A helical lysine of ribose-5-phosphate isomerase A stands out in this site, offering a positive charge to an aspartate on the 67-residue minibinder. All structures here are computed, as is every verdict on whether a change helps, hurts or preserves binding; nothing is measured.

Target sequence: MSSTRSASWSLTTSRSSARSPAEEDDPLDLKELAAAEAVRYVEDGMVVGLGSGSTASIAIKLIGDKVKAEGLEIVGVPTSKTSDLLGRAVGIRIVDLDDHPTVDLTIDGADEVDPRLNLIKGLGGALVREKIVAAASVVEIIVADESKLVDYLGQKAPVPVEIVKFSFKTTMRRLTGLGCKPVLRMGGDAPFTTDNGNYIADCRFERMDNPTVMESIINNIPGVVDNGLFVGRASKAMIGTRDGIRIIEKQF

Starting binder: MDYHNLSYEEYMALSDRMKKQLIEDLKESIANDAGIQVLIDLMIKYADFPQGEEIIELMEEFLSQFE

Predicted complex (target, then binder):
Amino acid sequence: MSSTRSASWSLTTSRSSARSPAEEDDPLDLKELAAAEAVRYVEDGMVVGLGSGSTASIAIKLIGDKVKAEGLEIVGVPTSKTSDLLGRAVGIRIVDLDDHPTVDLTIDGADEVDPRLNLIKGLGGALVREKIVAAASVVEIIVADESKLVDYLGQKAPVPVEIVKFSFKTTMRRLTGLGCKPVLRMGGDAPFTTDNGNYIADCRFERMDNPTVMESIINNIPGVVDNGLFVGRASKAMIGTRDGIRIIEKQF
Amino acid sequence: MDYHNLSYEEYMALSDRMKKQLIEDLKESIANDAGIQVLIDLMIKYADFPQGEEIIELMEEFLSQFE
């Protein structure tokens, strides 16, 4: 007994359980596996950073479930307008970082994770607030599926760079001087605008030997607000793999 | 329509007209708890894609009524 009978747009989808190996390895399932492992770290009384993107959003939902099921008293610090709204919708009390300047635990996603736990973030457009919250966090847990593991940063994704709108073409021209190919991010027919009112230049590097140095060089260009290289920010990563959870911890 | 179970692949397979109808159906249901659960589901499923902006605007409108 299932589907509500309706025209071409009525759709009832049943998740009836059958766990074939291919279905259990669905990228969405692997994201949920990673998110669930990270949410185990949420404890009563915490200030929790709420990440952005699909994997972090699954974690936010699971945190809301945990709050409700266990009666936890936590507060959430969002990394984007989207994480703010989602956190509120699932029953998390949202607070300002200025009133809670130390975040006990942040759970966030990544676009790339290298073997040293350096990251590319910002394909969702939230990198500046994500980095501000990460910097205030005692523990930063990254959640991702195995497709995000790379041998070196820039292997699959560009580095997003948030830039102010004023004379943005001049700023992008200076980014080209770093040996990358910057492309202005579009949202439909107009440039994408971040939650902070800025543009994003997506910078594809053919070669990037030292992400620590590159992060600093990019940020020293006038007009750049911040960039998607998250160096030394992650404490650990929960990686959903077809063989189960892989935990990568910061050494040192 | 049971939007709770609408996968991303199924959503992307919808015609433009059907996508517009989905948004209008969600707007009509936003005043009840069933609509909010659908919005939560879709925000999660589509968080990495531009089409989520319309759904986010509906959630903002809904939540503003409870300030």

That lysine, target K31, forms a salt bridge with binder D48, which also hydrogen bonds to target S54. Beside it, binder A47 rests against target G53 and S54. The binder's second helix lays I40, M43 and I44 across target S57, I58, K61, L86, A89 and V90, while its third helix meets target L85, R88 and A89. Each round changes the parent sequence, the best binder so far.

Round 1. Given I to L at position 40, the variant is expected to fall far short of the parent sequence in binding. In the second helix, I40 sits against target K61, A89 and V90; with leucine, the binder cannot be placed reliably. The two side chains match in size and hydrophobicity, so the position of the branch probably matters. I40 stays.

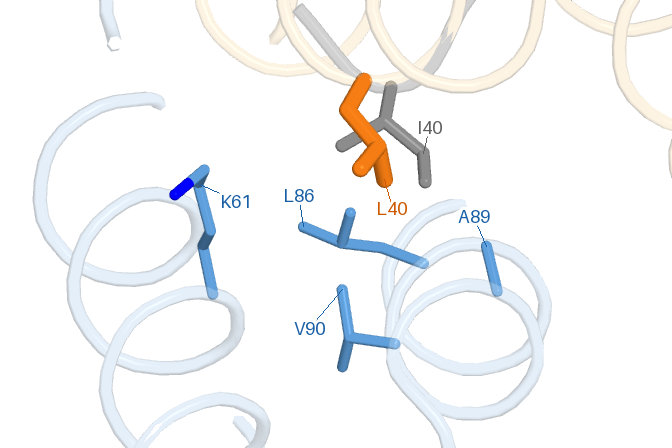
I to L at position 40 near target K61, L86, A89 and V90, with the old side chain gray, the new one orange and target residues blue. Dashes in these pictures mark polar contacts in a single prediction; the text counts only contacts that most of the models share.

Round 2. Changing D to H at position 2 makes predicted binding weaker. Neither residue holds a lasting target contact from this N-terminal loop. The binder shifts and its I36 meets target A89, but the contacts do not explain the loss. The change is dropped.

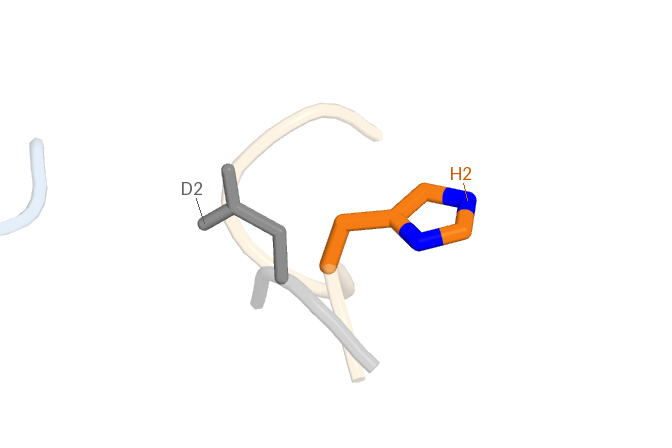
D to H at position 2, with no target residue close enough to draw.

Round 3. With L to H at position 6 and A to Q at position 47, the design likely ranks far above the parent sequence as a binder. Loop position 6 has no steady contact before or after, while Q47 keeps target G53 and S54 and reaches S57. The binder resettles, and its Y8 now lies against target P158 and hydrogen bonds to target D202. Binder I44 loses target I58, and binder M59 loses target A89. The new tyrosine foothold may explain the gain, though neither change can be credited alone. Both carry forward.

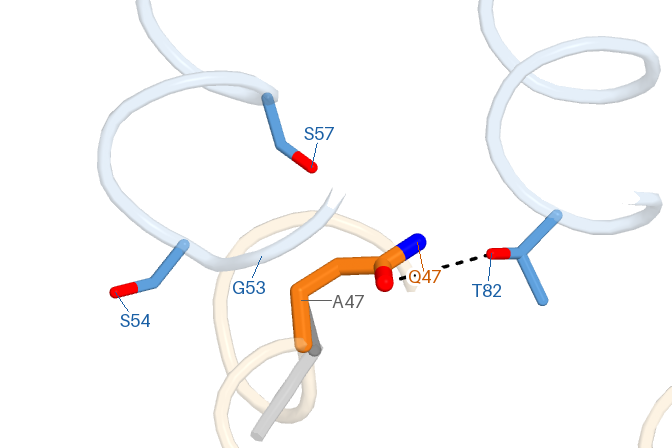
A to Q at position 47 beside target G53, S54, S57 and T82.

Round 4. Incorporating M to F at position 43 is predicted to reduce affinity sharply. From the second helix, M43 nestles against target L85 and L86, whereas the F43 variant yields no trustworthy complex. A flexible methionine can presumably mold to these leucines where a rigid ring cannot. M43 stays.

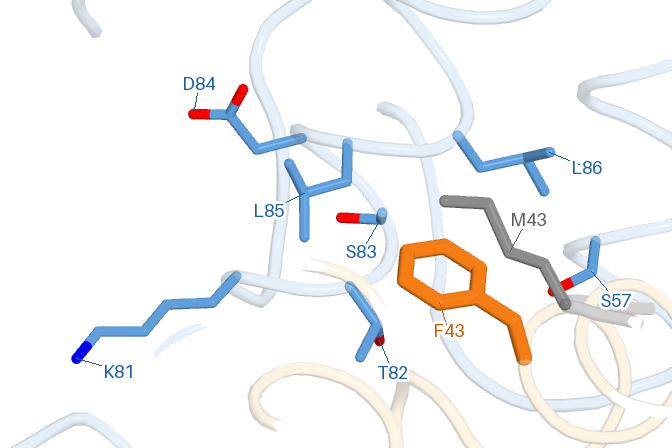
M to F at position 43 among target S57, T82, L85 and L86.

Round 5. Given Q to A at position 47 and E to A at position 60, the variant is expected to surpass the parent sequence in binding. A47 gives up target S57 but keeps G53 and S54. In the third helix, A60 touches target L85 as the glutamate does, while binder I56 and M59 let go of that leucine and I56 also leaves target T82. Removing a charge beside a hydrophobic side chain may help, but the changes are not separated. Both are kept, so Q47 appears dispensable in this background.

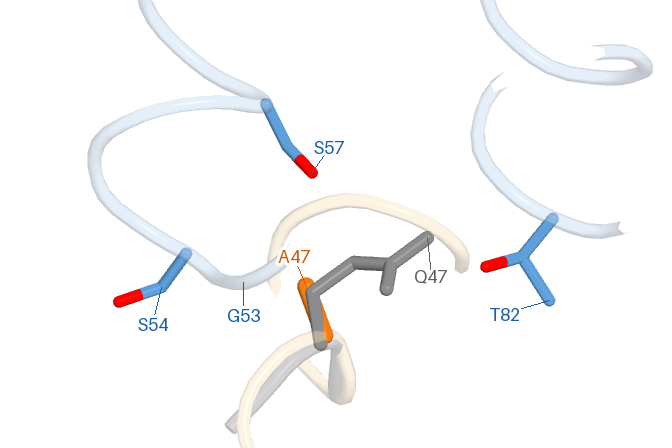
Q to A at position 47 beside target G53, S54, S57 and T82.

Round 6. Changing H to F at position 4 leaves modelled binding about the same. H4, in the N-terminal loop, leans on target S147 and K156, and phenylalanine keeps neither contact. They seem to contribute little. The parent sequence stands.

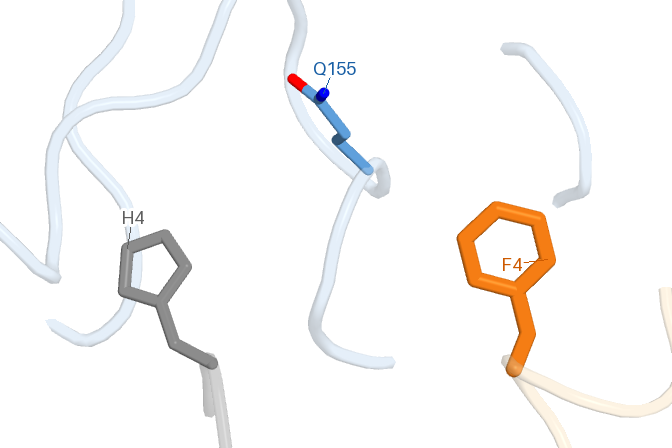
H to F at position 4, shown with target Q155.

Round 7. With M to L at position 12, the binder likely ranks alongside the parent sequence. M12 reaches from the first helix to target R185, while the shorter leucine finds no stable partner. That contact looks expendable, and the change is not adopted.

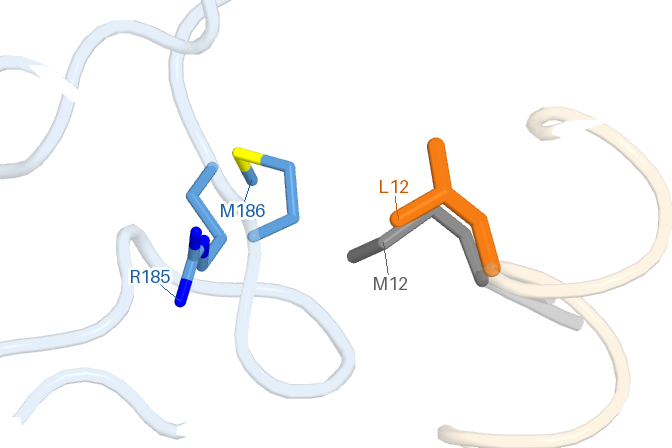
M to L at position 12 near target R185 and M186.

Round 8. Incorporating I to M at position 36 and Q to M at position 51 is not expected to alter affinity appreciably. Position 36, in the second helix, still meets target A89, and loop position 51 still meets target T82. The methionines appear to reproduce the existing packing without adding to it. Neither is kept.

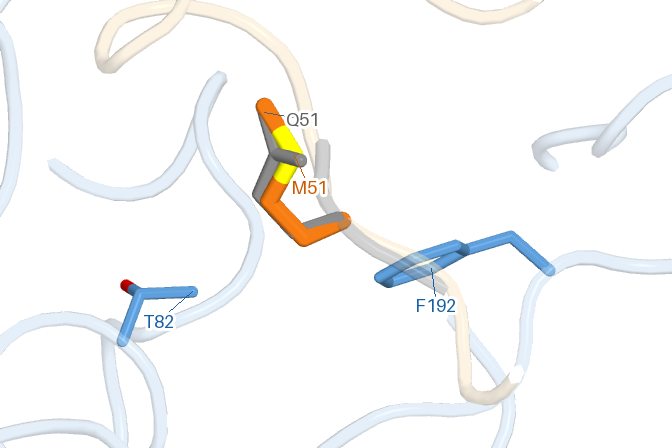
Q to M at position 51 with target T82 and F192.

Round 9. Given A to K at position 47 and E to Y at position 67, the variant is expected to bind far less well than the parent sequence. It has no dependable bound arrangement. In the parent, A47 lies against target G53 and S54, and the terminal E67 forms a salt bridge with target R88. Tyrosine cannot supply that charge, and lysine may be unwelcome near target K31, so either could be responsible. Both are discarded.

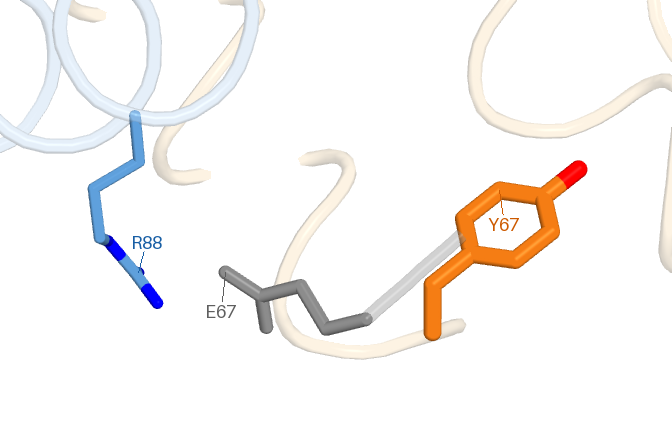
E to Y at position 67 next to target R88.

Round 10. Changing D to L at position 2 and H to D at position 4 makes little difference to predicted binding. D2 only grazes target S147, and H4 rests on target S147 and K156; neither replacement engages the target steadily. Once more these N-terminal contacts seem unimportant. The parent sequence stands.

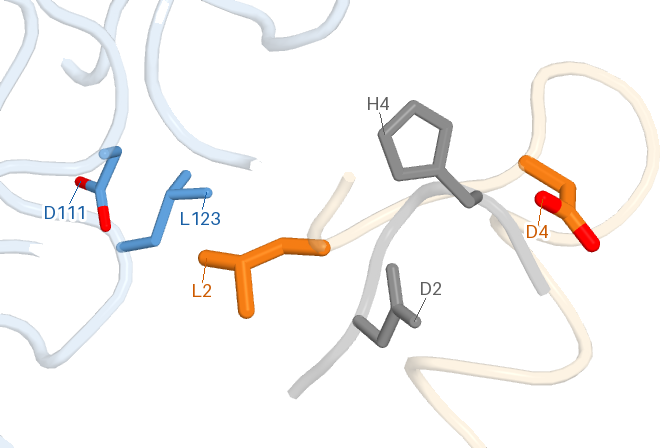
D to L at position 2 and H to D at position 4, shown with target D111 and L123.

Round 11. With I to N at position 36 and A to T at position 47, the binder likely ranks far below the parent sequence. N36 trades nonpolar contact with target A89 for a hydrogen bond to its backbone, and T47 adds target S57. Binder I56 gains target T82 and L85, which binder Q51 and A60 respectively lose. The cost could come from burying a polar amide or from wedging a branched side chain against target G53 and S54. Neither change is kept.

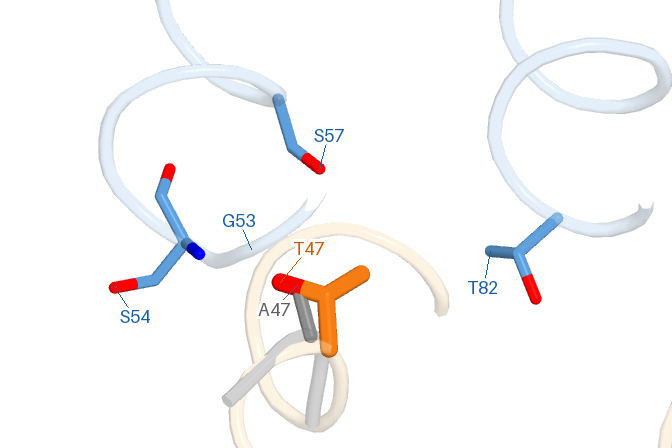
A to T at position 47 beside target G53, S54, S57 and T82.

Round 12. Incorporating H to G at position 4 and D to E at position 48 leaves computed affinity essentially unaltered. G4 merely brushes target K156. The longer E48 only skims target K31 and S54, giving up the aspartate's salt bridge and hydrogen bonds, and binder I40 loses target L86. That polar network may be worth less than it looks, perhaps because water competes for the same groups. The parent sequence is retained.

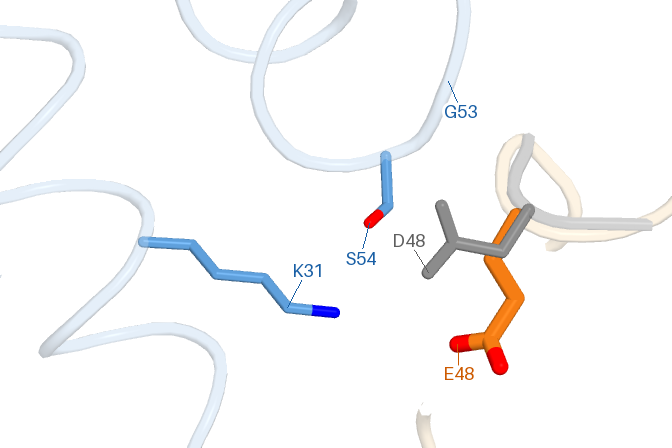
D to E at position 48 with target K31, G53 and S54.

Round 13. Given A to I at position 47 and A to V at position 60, the variant is expected to fall far short of the parent sequence in binding. I47 spreads onto target S57 and T82, and V60 stays on target L85. Binder I56 and M59 join that leucine as binder L63 leaves it. Isoleucine, like threonine, branches close to the backbone, which may suit position 47 less than glutamine's slender stem, though V60 could share the blame. Both are dropped.

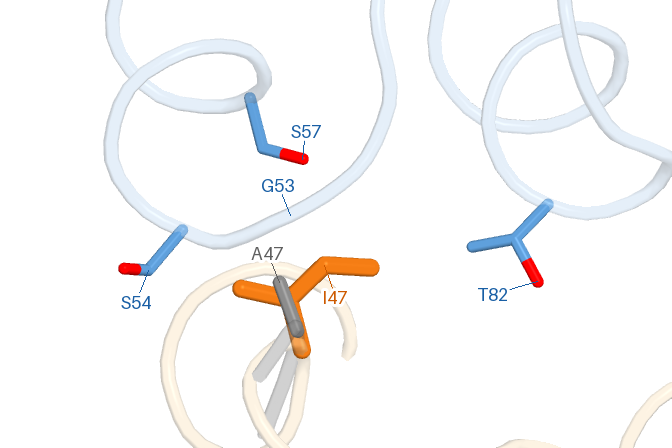
A to I at position 47 beside target G53, S54, S57 and T82.

Round 14. Changing P to A at position 50 makes predicted binding stronger. The loop proline rests on target G124 and F192, whereas alanine makes a backbone hydrogen bond to target T82. The binder shifts, bringing its Q51 onto target F192 and its I56 and M59 onto target T82. Binder I40, I44 and A47 lose target L86, S57 and G53, respectively. Replacing proline frees a backbone NH and relaxes the loop, which plausibly permits the new fit. A50 carries forward.

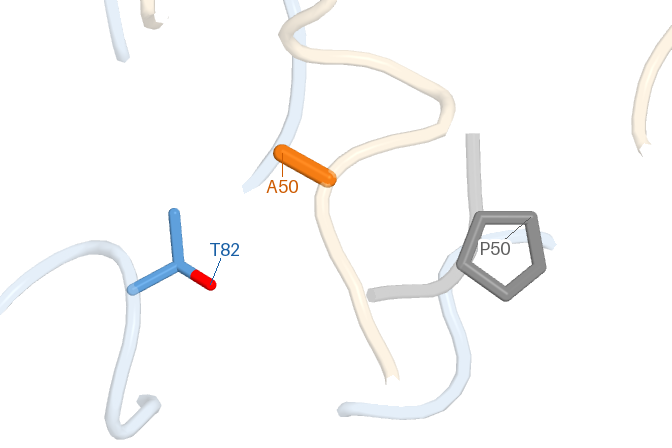
P to A at position 50 next to target T82.

Round 15. With I to Q at position 56 and L to K at position 63, the binder likely ranks below the parent sequence. Both sit in the third helix. Q56 keeps target K81 and hydrogen bonds to target D195 but leaves T82; K63 keeps target R88 but leaves L85 and A89. Binder A60 also loses target L85, and binder E67 its salt bridge, although binder M43 gains target T82. Lost hydrophobic cover probably outweighs the new bond, and lysine may repel the arginine. Neither is kept.

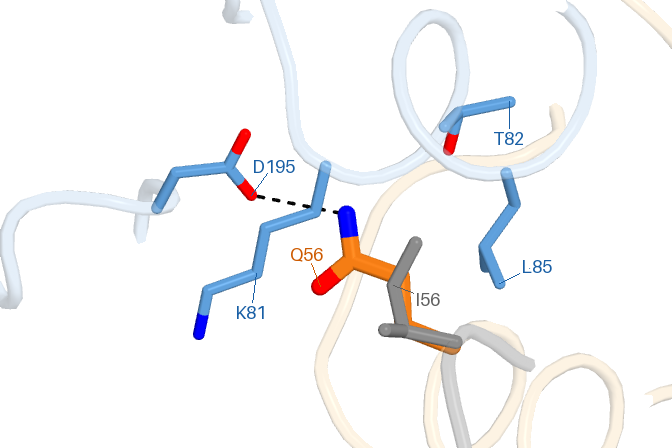
I to Q at position 56 among target K81, T82, L85 and D195.

Round 16. Incorporating Q to V at position 51 and A to G at position 60 is predicted to leave affinity much as it is. V51 holds target F192 but not G124, and G60 scarcely reaches target L85. Both positions seem to tolerate smaller residues. The parent sequence stands.

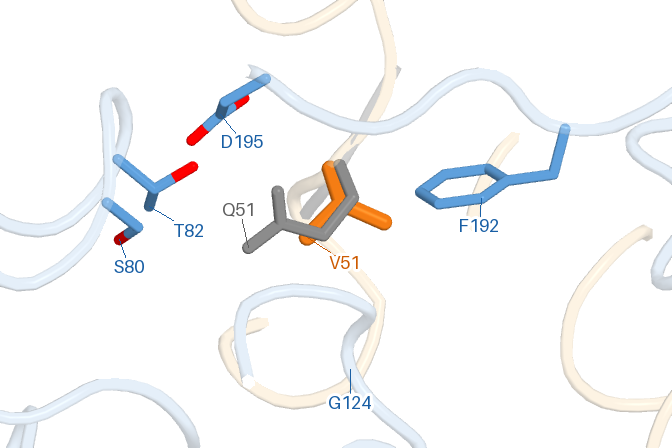
Q to V at position 51 near target T82, G124 and F192.

Round 17. Given D to S at position 2, the variant is expected to roughly equal the parent sequence in binding. Either residue just grazes target S147. The binder shifts and its E67 parts from target R88, suggesting that this salt bridge is optional and that its loss alone would not explain round 9. D2 stays.

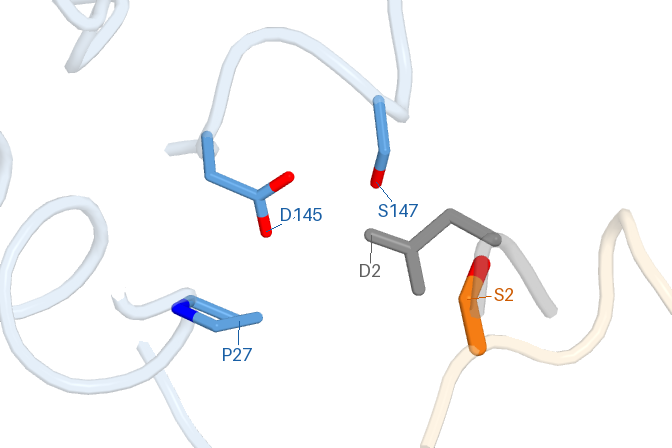
D to S at position 2 with target P27, D145 and S147.

Round 18. Changing K to D at position 19 and A to L at position 50 makes modelled binding weaker. In the first helix, position 19 loses a faint touch on target F192. L50 exchanges the backbone hydrogen bond to target T82 for contact with target G124, R185 and F192, and binder Y8 slips off target V183 as the complex rearranges. Leucine lands much where proline did, hinting that the T82 arrangement is preferable, though the charge reversal may also count. Both are dropped.

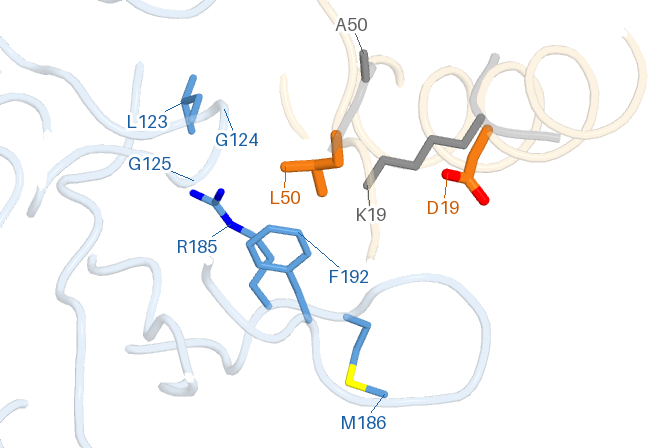
K to D at position 19 and A to L at position 50, shown with target G124, R185 and F192.

The best design overall comes from round 14. It carries L to H at position 6, P to A at position 50 and E to A at position 60, has a confidently modelled interface, and is predicted to bind far better than the start.

Final binder: MDYHNHSYEEYMALSDRMKKQLIEDLKESIANDAGIQVLIDLMIKYADFAQGEEIIELMAEFLSQFE

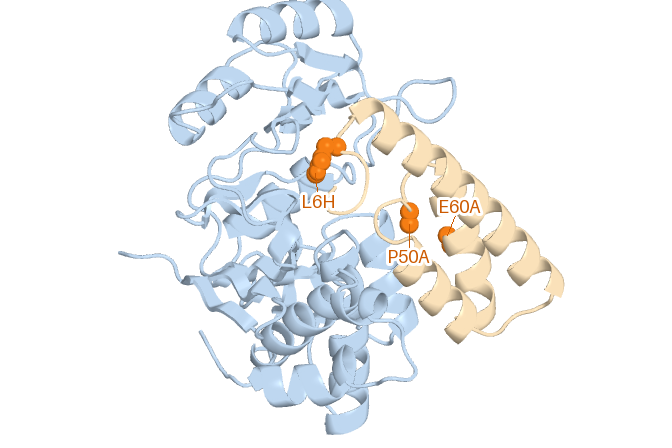
The whole final complex, with the target pale blue, the binder pale orange and side chains that differ from the start as orange spheres.

The predictions favor a closely fitted hydrophobic face over target L85, L86, A89 and V90. Isoleucine at binder position 40 and flexible methionine at 43 have the clearest support, with nonpolar residues at 56 and 63 supported as a pair. They also favor alanine at 50, whose backbone bonds to target T82. The better designs have a small, uncharged residue at 60 and set binder Y8 against target P158 and D202, though neither feature is tested alone. The salt bridges from binder D48 and E67 and the contacts from positions 4 and 12 appear to matter less.

On the binder, the predictions argue against leucine at 40, an aromatic ring at 43, proline at 50 and, for unclear reasons, histidine at 2. From paired changes only, they also disfavor leucine at 50, polar replacements at 36, 56 and 63, and lysine or a beta-branched residue at 47, where alanine and glutamine both fit against target S54.